# Sequence variants of an antibody Fv directed at the LexA repressor

The target was the bacterial repressor LexA.

LexA sequence: MNEQDKWDKNSSKTIDIPLLGVVACGVPMLAEENILERIPIDTNIAKPPYKYFLLRAKGTSMNKKDIEEGDLLLVRVQSTANNGDIVVALVNDEATVKEYRKVGNIVVLKPHSTDPDNKRIILTENLVIQGIVVLVIPRV

Starting antibody, heavy-chain and light-chain variable domains: VH: DVQLKQSGPGLVQPSQSLSITCTVSGFSVDNFVDHWVRQSPGKGLEWLGVITYDGSTKYNAAFISRLTISKDNSKSQVFFKMNSLQANDTGIYYCGRGENEDVILYWGQGTSVTVSS VL: DIQMTQTTSSLSASLGDRVTISCRASQDIGMDLNWYQQKPDGTVKLLIYYADILYSGVPSRFSGSGSGTDYSLTISNLEQEDIATYFCQQYDKGLTTFGGGTKLEIK

Folding the sequences together gives this model.
């Protein structure tokens, strides 16, 4: 790699972010059988040293937050959240995407949906946060 | 028990400033938010503003030109200052503490404020 | 701004009664609604948050319900200590706003 190539590379960088098939207990998140593909994302968006993964949105539980079925969700890996964050969380070993709200020892995972059948989830403990959604990439 | 105690004068002359200190005692987490709310005979309960743990403030636009909320975390004190009081500012002023901007978990005892000539 | 309406400003009931206090929002607030109790001495306490979640230490005779624009606080088996003014608060969008309150008296 010559000096000119090095300078050009440093001015515009991407990292390959794994698109996961499932987020659940008992399957290592970054195991090769769980990775559907790797998608390059600009490092100004997927910033080192944070770890990220992508999920494809399913259903309508967050469509009032402009998250539509088929969109890509860029998720920053972390085990905590602040009120108002959109989280990817495990509830009864199944992944859900909801807005995180906490009051005292109670956590409410709030949907933002045009479908009234999408219900909030109320938890007093045993919430497993996988990360927070930092970007929604619309389906083309 | 978490307790919020309010101190400050209850009688204010027109066009003067109101200052209230809210002192918080008991168990408290570091990620708290402090609210100010007033109750007046004509307008009921009105949210005035909030200050977060890191010192960021948000104000009701109707009061932003004359209201300042500040704090001293080392003394567990929150300060409320409102300028240019008029008769319609008469009411009960509350401080409150929550874990977010949405829910007020604990309320002070209230400071009754009368603006008179 | 979202307007919160408690159309009943004063309500009288007997001990042991079931009482329902209503609150209506000018638009859908997504269950972003709290209920507060203000005692005659001015003491204010949170009863219910997120429309129907009972706050820790609040007696179970209090319950909340509703969705969209229409919300209710229900007190089953009314007790003397429940004499108070009850306020709803929305925090869905913009400036948080309160209902006008419903004063509950024992007849």
């Amino acid at each position: 790699m010559n000096e000119q190539d090095k300078w050009d590379k440093n001015s515009s960088k991407t990292i390959d972010i794994p698109l996961l098939g499932v987020v659940a207990c008992g399957v290592p998140m970054l195991a090769e059988e769980n990775i559907l593909e790797r998608i390059p994302i600009d490092t100004n968006i997927a910033k080192p040293p944070y770890k990220y993964f992508l999920l494809r949105a399913k259903g309508t539980s967050m469509n009032k937050k402009d998250i539509e079925e088929g969109d890509l969700l860029l998720v920053r890996v972390q085990s905590t959240a602040n009120n108002g964050d959109i989280v990817v969380a495990l509830v009864n070993d199944e992944a859900t995407v909801k807005e995180y709200r906490k009051v005292g020892n109670i956590v409410v995972l709030k949907p933002h949906s045009t479908d009234p059948d999408n219900k909030r989830i109320i938890l007093t403990e045993n919430l497993v946060i996988q990360g927070i959604v930092v970007l929604v990439i619309p389906r083309v | 028990d978490v307790q919020l105690k309010q101190s400050g004068p209850g009688l204010v002359q027109p066009s003067q400033s109101l200052s209230i200190t809210c002192t918080v005692s008991g168990f408290s987490v570091d990620n708290f938010v402090d609210h100010w709310v007033r109750q007046s005979p004509g307008k009921g309960l009105e949210w005035l503003g909030v200050i977060t743990y890191d010192g960021s403030t948000k104000y009701n636009a109707a009061f932003i030109s004359r209201l300042t909320i500040s704090k001293d975390n080392s003394k567990s004190q929150v300060f409320f200052k409102m300028n240019s009081l008029q008769a319609n500012d008469t009411g009960i002023y509350y401080c409150g503490r929550g874990e977010n901007e949405d829910v007020i978990l604990y309320w002070g005892q209230g400071t009754s404020v009368t603006v008179s000539s | 701004d979202i307007q919160m309406t408690q159309t009943t400003s004063s309500l009288s009931a007997s001990l042991g009664d079931r009482v329902t206090i209503s609150c209506r929002a000018s638009q859908d607030i997504g269950m972003d609604l709290n209920w507060y109790q203000q005692k005659p001495d001015g003491t204010v306490k949170l009863l219910i948050y997120y429309a129907d979640i009972l706050y820790s230490g609040v007696p179970s005779r209090f319950s909340g319900s509703g969705s969209g624009t229409d919300y209710s606080l229900t007190i089953s088996n009314l007790e003397q200590e429940d004499i108070a003014t009850y306020f709803c608060q929305q925090y869905d969008k913009g400036l948080t706003t309160f209902g006008g309150g419903t004063k509950l008296e024992i007849k």

Nothing here was measured in a laboratory: the structures were computed, and each effect was called from a structure prediction model's own score for the interface. Residues are numbered sequentially along each chain.

## Light-chain D52E

Binding to LexA under light-chain D52E was predicted to be impaired relative to the starting antibody, which therefore remained the parent sequence. Position 52 lies in CDR-L2. The edit kept the negative charge but lengthened the side chain by one methylene group. Neither the parent sequence nor the variant gave a trustworthy modelled pose, so no contact could be compared at this position. At most, the result hinted that charge alone was not enough and that the length of the acid might matter.

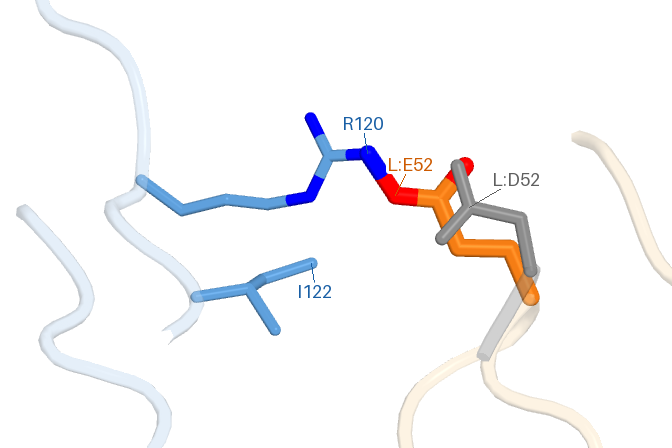
Close-up of light-chain D52E near LexA R120 and I122, with the old side chain in gray, the new one in orange and the target residues in blue. Throughout, dashed lines are the polar contacts of just the one model drawn; the description keeps to bonds found in a majority of the models.

## Heavy-chain L105Q

Heavy-chain L105Q: a better binder, by prediction, and the edit was carried forward into the parent sequence. Residue 105 sits in CDR-H3. The starting pose was too uncertain to show what the leucine had been doing, whereas the glutamine was modelled packing against LexA V103. Glutamine is polar but has a flexible aliphatic stretch that can lie against a valine. That made the contact plausible, but without a reliable earlier pose the contacts could not explain why glutamine ranked above leucine.

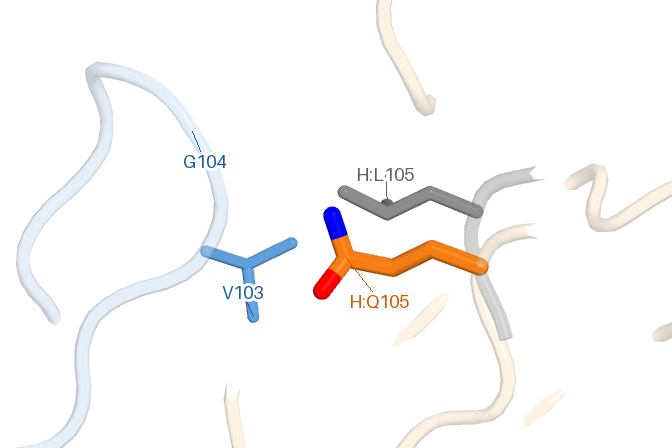
Close-up of heavy-chain L105Q near LexA V103 and G104.

## Light-chain G30D

In terms of binding LexA, light-chain G30D presumably made the binder superior to the parent sequence, and the edit was retained. Glycine 30, in CDR-L1, had made no lasting contact with the target. In the variant, D30 packed against LexA K110, formed a salt bridge with it, and hydrogen-bonded to it through the aspartate's own backbone. Two other contacts disappeared from the model: the salt bridge from heavy-chain D102 to LexA R101, and the packing of light-chain I53 on LexA I106. The likely reason for the net gain was charge, since an acid had been placed beside a lysine that previously had no partner at this position.

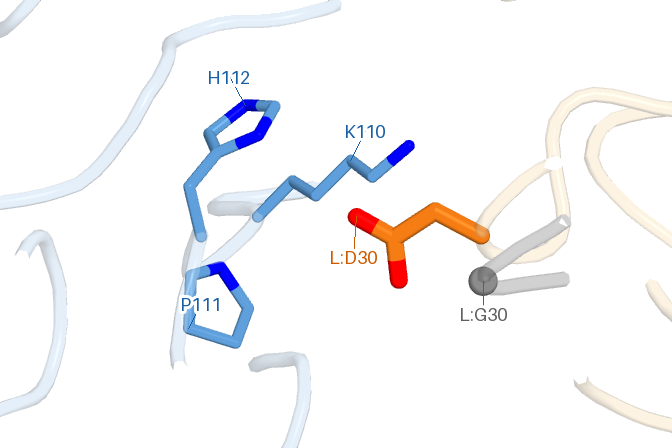
Close-up of light-chain G30D near LexA K110, P111 and H112.

## Heavy-chain N100H with light-chain D28G and D52E

The binder with heavy-chain N100H, light-chain D28G and light-chain D52E should bind LexA far less avidly than the parent sequence, according to the prediction, so all three edits were dropped. In the parent sequence, heavy-chain N100 (CDR-H3) packed on LexA N83, and its side chain hydrogen-bonded to the backbone of LexA K102. Light-chain D52 formed a salt bridge with LexA R120, while light-chain D28 (CDR-L1) had no steady contact. No reliable pose was obtained for the variant, so the fate of these contacts was unknown. The D52E edit had also ranked worse when made alone in the starting antibody, but this combination did not show how much each edit contributed.

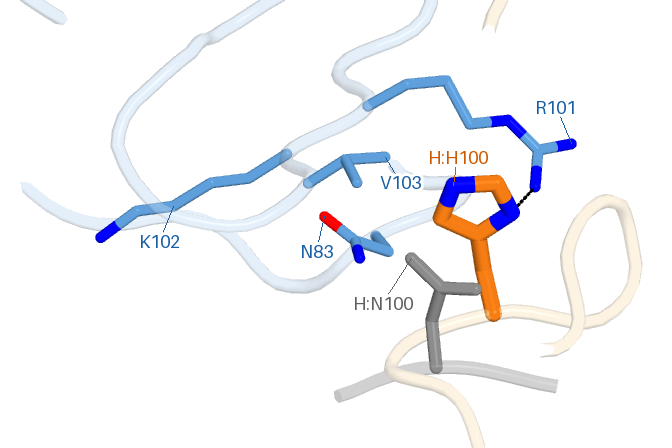
Close-up of heavy-chain N100H near LexA N83, R101, K102 and V103.

## Heavy-chain N100T

Binding to LexA under heavy-chain N100T was predicted to be improved, and threonine 100 entered the parent sequence. The asparagine in CDR-H3 had packed on LexA N83 and used its side chain to hydrogen-bond to the backbone of K102. Threonine kept the packing but gave up that hydrogen bond. Around it, the backbone of heavy-chain E99 gained a hydrogen bond to LexA N83, and heavy-chain D102 regained its salt bridge with LexA R101. The packing of heavy-chain V103 on LexA V103 was lost. One inference is that the smaller threonine let the neighboring loop residues make contacts worth more than the one given up.

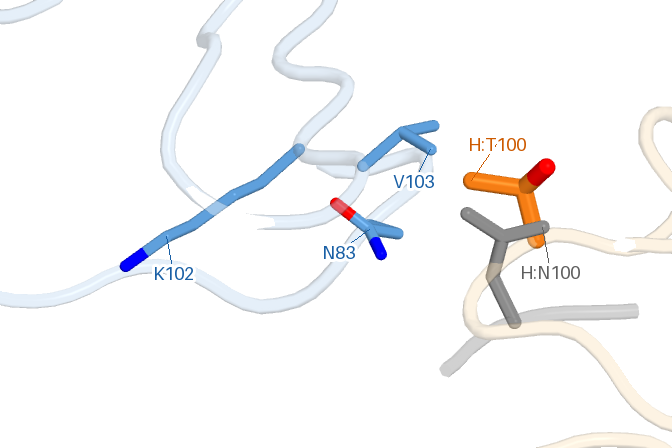
Close-up of heavy-chain N100T near LexA N83, K102 and V103.

## Light-chain L95R

Light-chain L95R: no appreciable change in predicted binding, and the parent sequence kept its leucine. Residue 95 belongs to CDR-L3. Neither the leucine nor the arginine made a steady contact with LexA in the models. Replacing a greasy side chain with a long, positively charged one is a drastic chemical change, and its small predicted effect was consistent with a position that does not take part in the interface.

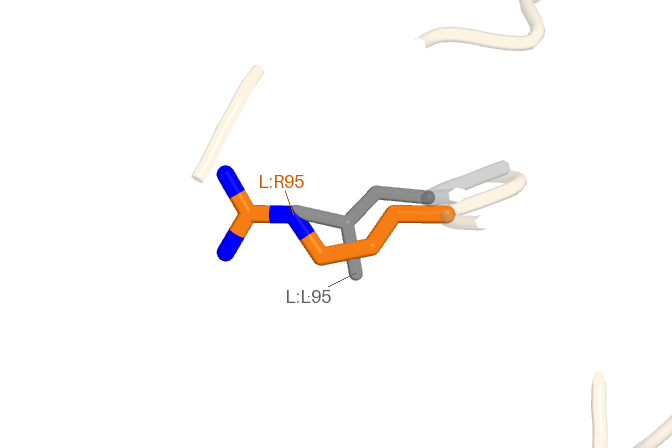
Close-up of light-chain L95R, with no LexA residue near enough to be drawn.

## Light-chain Y91F

In terms of binding LexA, light-chain Y91F presumably made the binder far inferior to the parent sequence, and the edit was not kept. Y91, in CDR-L3, did not touch the target steadily, and neither did F91. The modelled differences lay elsewhere. Light-chain Y49 and I53 gained packing on LexA I106, but light-chain D30 lost both its salt bridge and its backbone hydrogen bond to LexA K110, and light-chain D32 lost its salt bridge with LexA R101. The edit removed only a hydroxyl group, so that group may have supported the light-chain loops indirectly. The contacts did not show how.

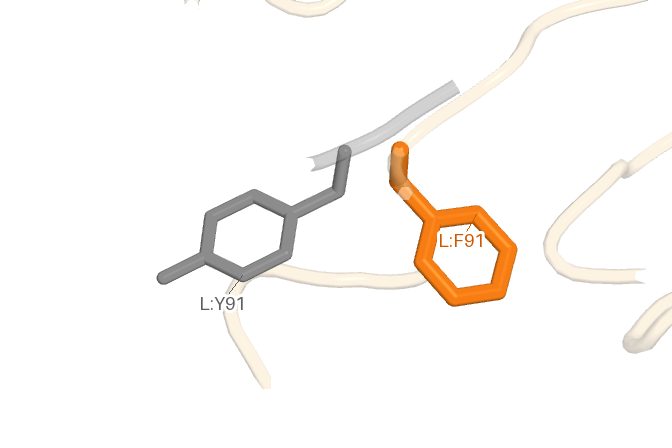
Close-up of light-chain Y91F, with no LexA residue near enough to be drawn.

## Light-chain M31L

The binder with light-chain M31L should bind LexA far less avidly than the parent sequence, by prediction, and methionine was kept for the time being. M31, in CDR-L1, packed on LexA R120, and L31 did the same. The one recorded loss was distant: heavy-chain D102 no longer formed its salt bridge with LexA R101. Both side chains are hydrophobic and similar in size, so the local contact offered no explanation for so large a predicted drop.

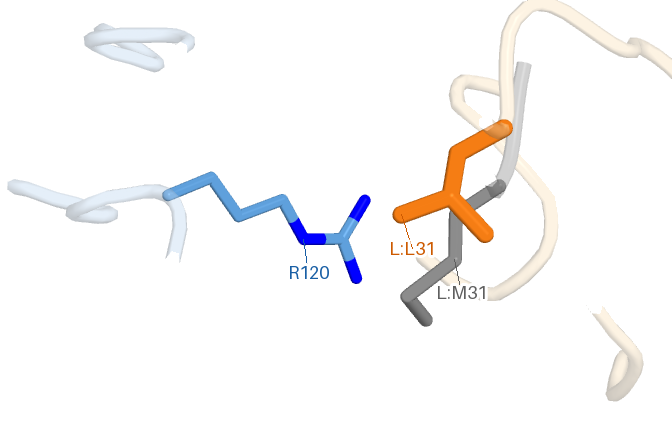
Close-up of light-chain M31L near LexA R120.

## Light-chain D52G

Binding to LexA under light-chain D52G was predicted to be severely impaired, and the parent sequence retained the aspartate. In CDR-L2, D52 had formed a salt bridge with LexA R120. Glycine has no side chain and could not form one. The variant gave no dependable pose, but losing the negative charge opposite an arginine was a reasonable explanation.

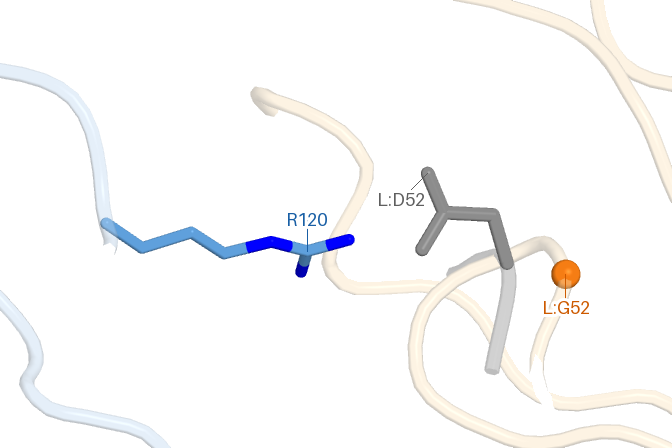
Close-up of light-chain D52G near LexA R120.

## Light-chain I53Y

Light-chain I53Y: a much worse binder, by prediction, and the isoleucine stayed in the parent sequence. I53, also in CDR-L2, had packed on LexA I122, one hydrophobic side chain against another. The tyrosine variant lacked a reliable pose, so its contacts could not be described. Tyrosine is bulkier and carries a polar hydroxyl, and either feature may have suited this hydrophobic spot poorly.

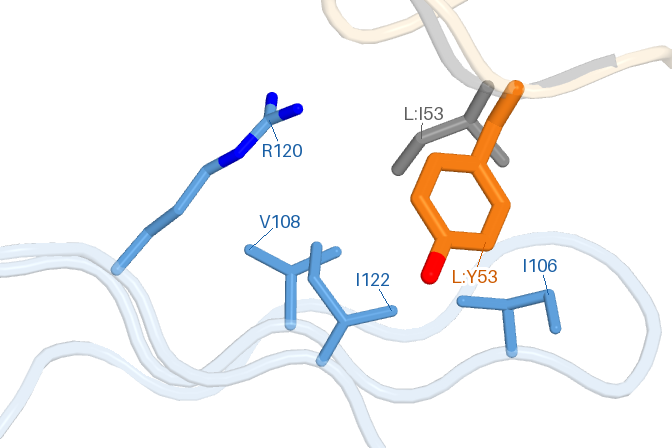
Close-up of light-chain I53Y near LexA I106, V108, R120 and I122.

## Heavy-chain N31R with light-chain I29V and M31L

In terms of binding LexA, heavy-chain N31R, light-chain I29V and light-chain M31L together presumably made the binder superior to the parent sequence, and all three were carried forward. Heavy-chain N31, in CDR-H1, had only grazed LexA N82. R31 packed on that residue and hydrogen-bonded to it, as might be expected of a longer polar side chain. Light-chain position 29 (CDR-L1) made no steady contact as isoleucine or as valine, and light-chain position 31 packed on LexA R120 as methionine or as leucine. M31L alone had ranked far worse in this same parent sequence, so the gain presumably depended on its companions. Neither of the other two edits was tested separately, so the credit could not be divided.

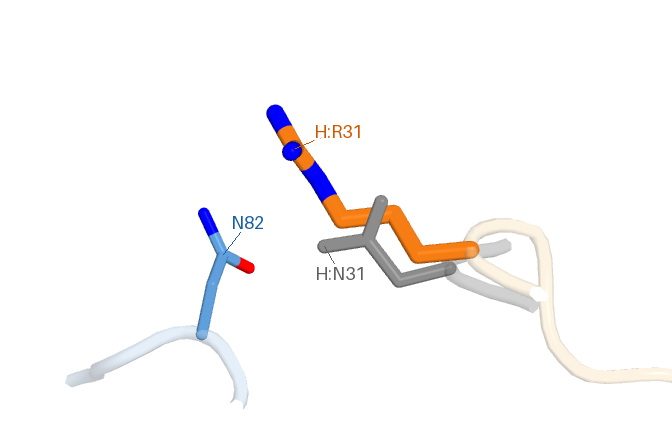
Close-up of heavy-chain N31R near LexA N82.

## Heavy-chain V29G

The binder with heavy-chain V29G should bind LexA about as avidly as the parent sequence, by prediction, and the valine was left in place. Position 29 lies in CDR-H1, and neither residue made a steady contact with the target. Removing the side chain therefore cost no direct interaction, in keeping with the near-neutral result.

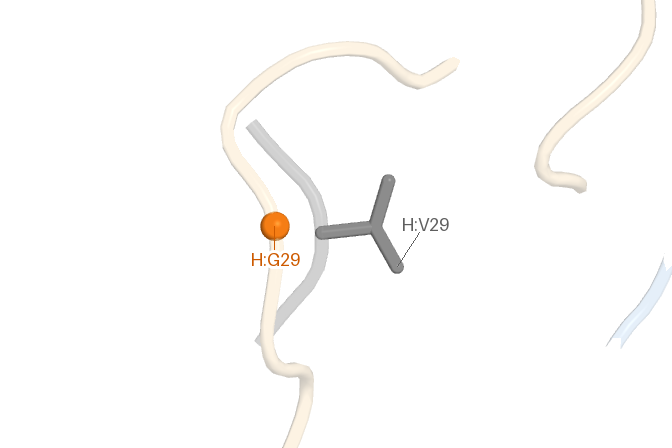
Close-up of heavy-chain V29G, with no LexA residue near enough to be drawn.

## Heavy-chain F32P

Binding to LexA under heavy-chain F32P was predicted to be essentially preserved, and the parent sequence was not changed. F32, another CDR-H1 residue, did not contact the target steadily, and P32 did not either. Loss of the aromatic ring thus removed no recorded contact, although proline can restrict a loop in ways that a contact list would not reveal.

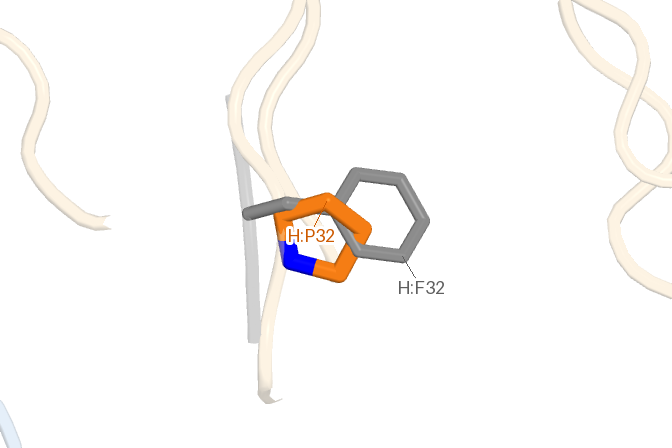
Close-up of heavy-chain F32P, with no LexA residue near enough to be drawn.

## Light-chain D32K

Light-chain D32K: a far worse binder, by prediction, and the edit was discarded. In CDR-L1, D32 had formed salt bridges with both LexA R101 and LexA K110. Lysine reversed the charge, placing a positive group where the target already presented two. Repulsion was the probable cause, although the variant had no trustworthy pose in which to check it.

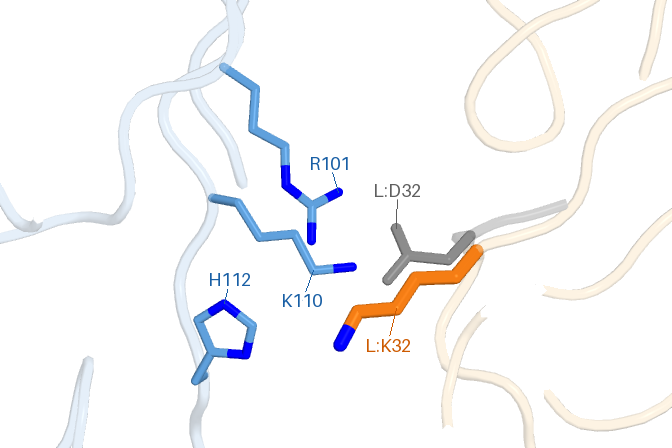
Close-up of light-chain D32K near LexA R101, K110 and H112, with the variant laid onto the earlier design's pose.

## Light-chain Y50F

In terms of binding LexA, light-chain Y50F presumably made the binder far inferior to the parent sequence, which kept its tyrosine. Y50, in CDR-L2, packed on LexA R101 and V108 and hydrogen-bonded to R120 through its backbone. F50 preserved all of these contacts. Elsewhere, light-chain Y49 gained a side-chain hydrogen bond to the backbone of LexA V103, and light-chain I53 gained packing on LexA I106, while heavy-chain E99 lost its packing on LexA V103. Only a hydroxyl group had been removed, which suggests that it mattered, but the contacts did not show its role.

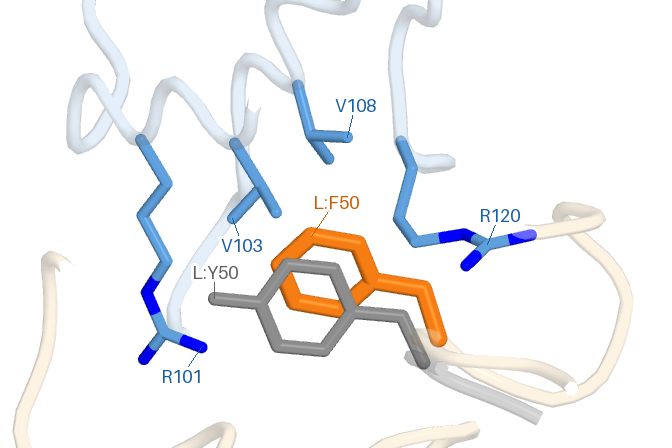
Close-up of light-chain Y50F near LexA R101, V103, V108 and R120.

## Heavy-chain D102E with light-chain L31N and Y49W

The binder with heavy-chain D102E, light-chain L31N and light-chain Y49W should bind LexA far less avidly than the parent sequence, by prediction, and none of the three was kept. Heavy-chain D102 (CDR-H3) had formed a salt bridge with LexA R101, but E102 made no steady contact. Light-chain L31 had packed on LexA R120, which N31 scarcely reached. At framework position 49 of the light chain, tyrosine had packed on LexA V103, and tryptophan extended that packing to I106 and V108. Light-chain Y50 shifted its packing from LexA R101 to K110 and R120, and light-chain I53 gained packing on I106. The added hydrophobic contact evidently did not compensate for whatever was lost, but the three effects could not be separated.

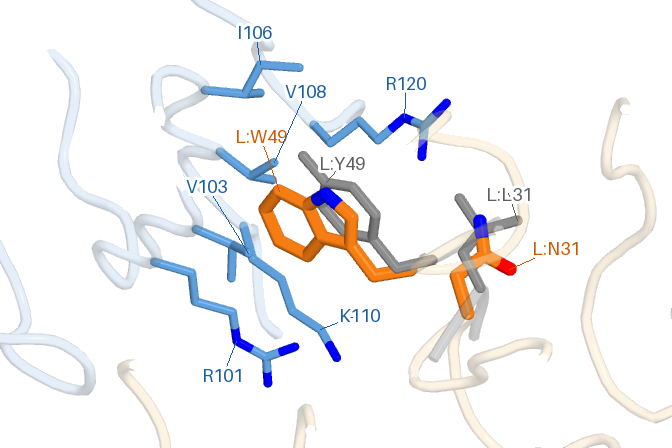
Close-up of light-chain Y49W and L31N near LexA R101, V103, I106, V108, K110 and R120.

## The overall best sequence

The best-ranked sequence was the one obtained with heavy-chain N31R and light-chain I29V and M31L. It also carried heavy-chain L105Q and N100T and light-chain G30D. It was predicted to bind far better than the starting antibody, and its modelled interface was a confident one.

Best antibody, heavy-chain and light-chain variable domains: VH: DVQLKQSGPGLVQPSQSLSITCTVSGFSVDRFVDHWVRQSPGKGLEWLGVITYDGSTKYNAAFISRLTISKDNSKSQVFFKMNSLQANDTGIYYCGRGETEDVIQYWGQGTSVTVSS VL: DIQMTQTTSSLSASLGDRVTISCRASQDVDLDLNWYQQKPDGTVKLLIYYADILYSGVPSRFSGSGSGTDYSLTISNLEQEDIATYFCQQYDKGLTTFGGGTKLEIK

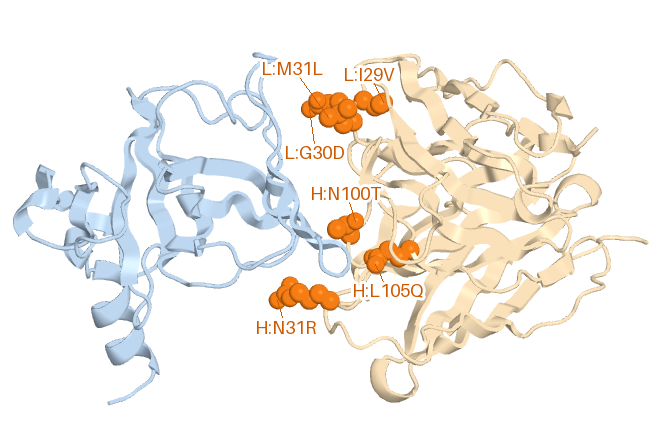
The whole final complex, with LexA in pale blue, the antibody in pale orange and the side chains that differ from the start as orange spheres.

## What LexA favored in a binder

The predictions favored acidic side chains opposite the basic patch formed by LexA R101, K110 and R120. Light-chain D30 and D32 served K110, D32 also reached R101, and light-chain D52 paired with R120. Glycine at 52 and lysine at 32 were both strongly disfavored. Glutamate at 52 ranked worse alone and was also part of a much poorer combination, so aspartate was the safer choice there. Heavy-chain D102 paired with R101, but its replacement by glutamate was tested only alongside other edits.

The hydrophobic surface called for more specific shapes. Isoleucine at light-chain 53 suited I122 better than tyrosine did. Tyrosine at light-chain 50 was preferred to phenylalanine, for reasons the contacts did not reveal. Tryptophan at light-chain 49 made wider contact, yet it appeared only in a losing combination. Light-chain 31 packed on R120 as methionine or leucine, but leucine was favored only together with heavy-chain N31R and light-chain I29V.

On the heavy chain, the predictions favored threonine at 100 beside N83 and glutamine at 105 against V103. Arginine at 31 added contact with N82, although its own share of the gain remained unproven. Heavy-chain 29 and 32 and light-chain 95 tolerated the changes tried and offered little to gain. Light-chain Y91 did not, although it made no steady contact with LexA. The predictions therefore advise against placing positive charge opposite the basic patch, against removing its acidic partners, and against assuming that a residue without contacts can be changed freely.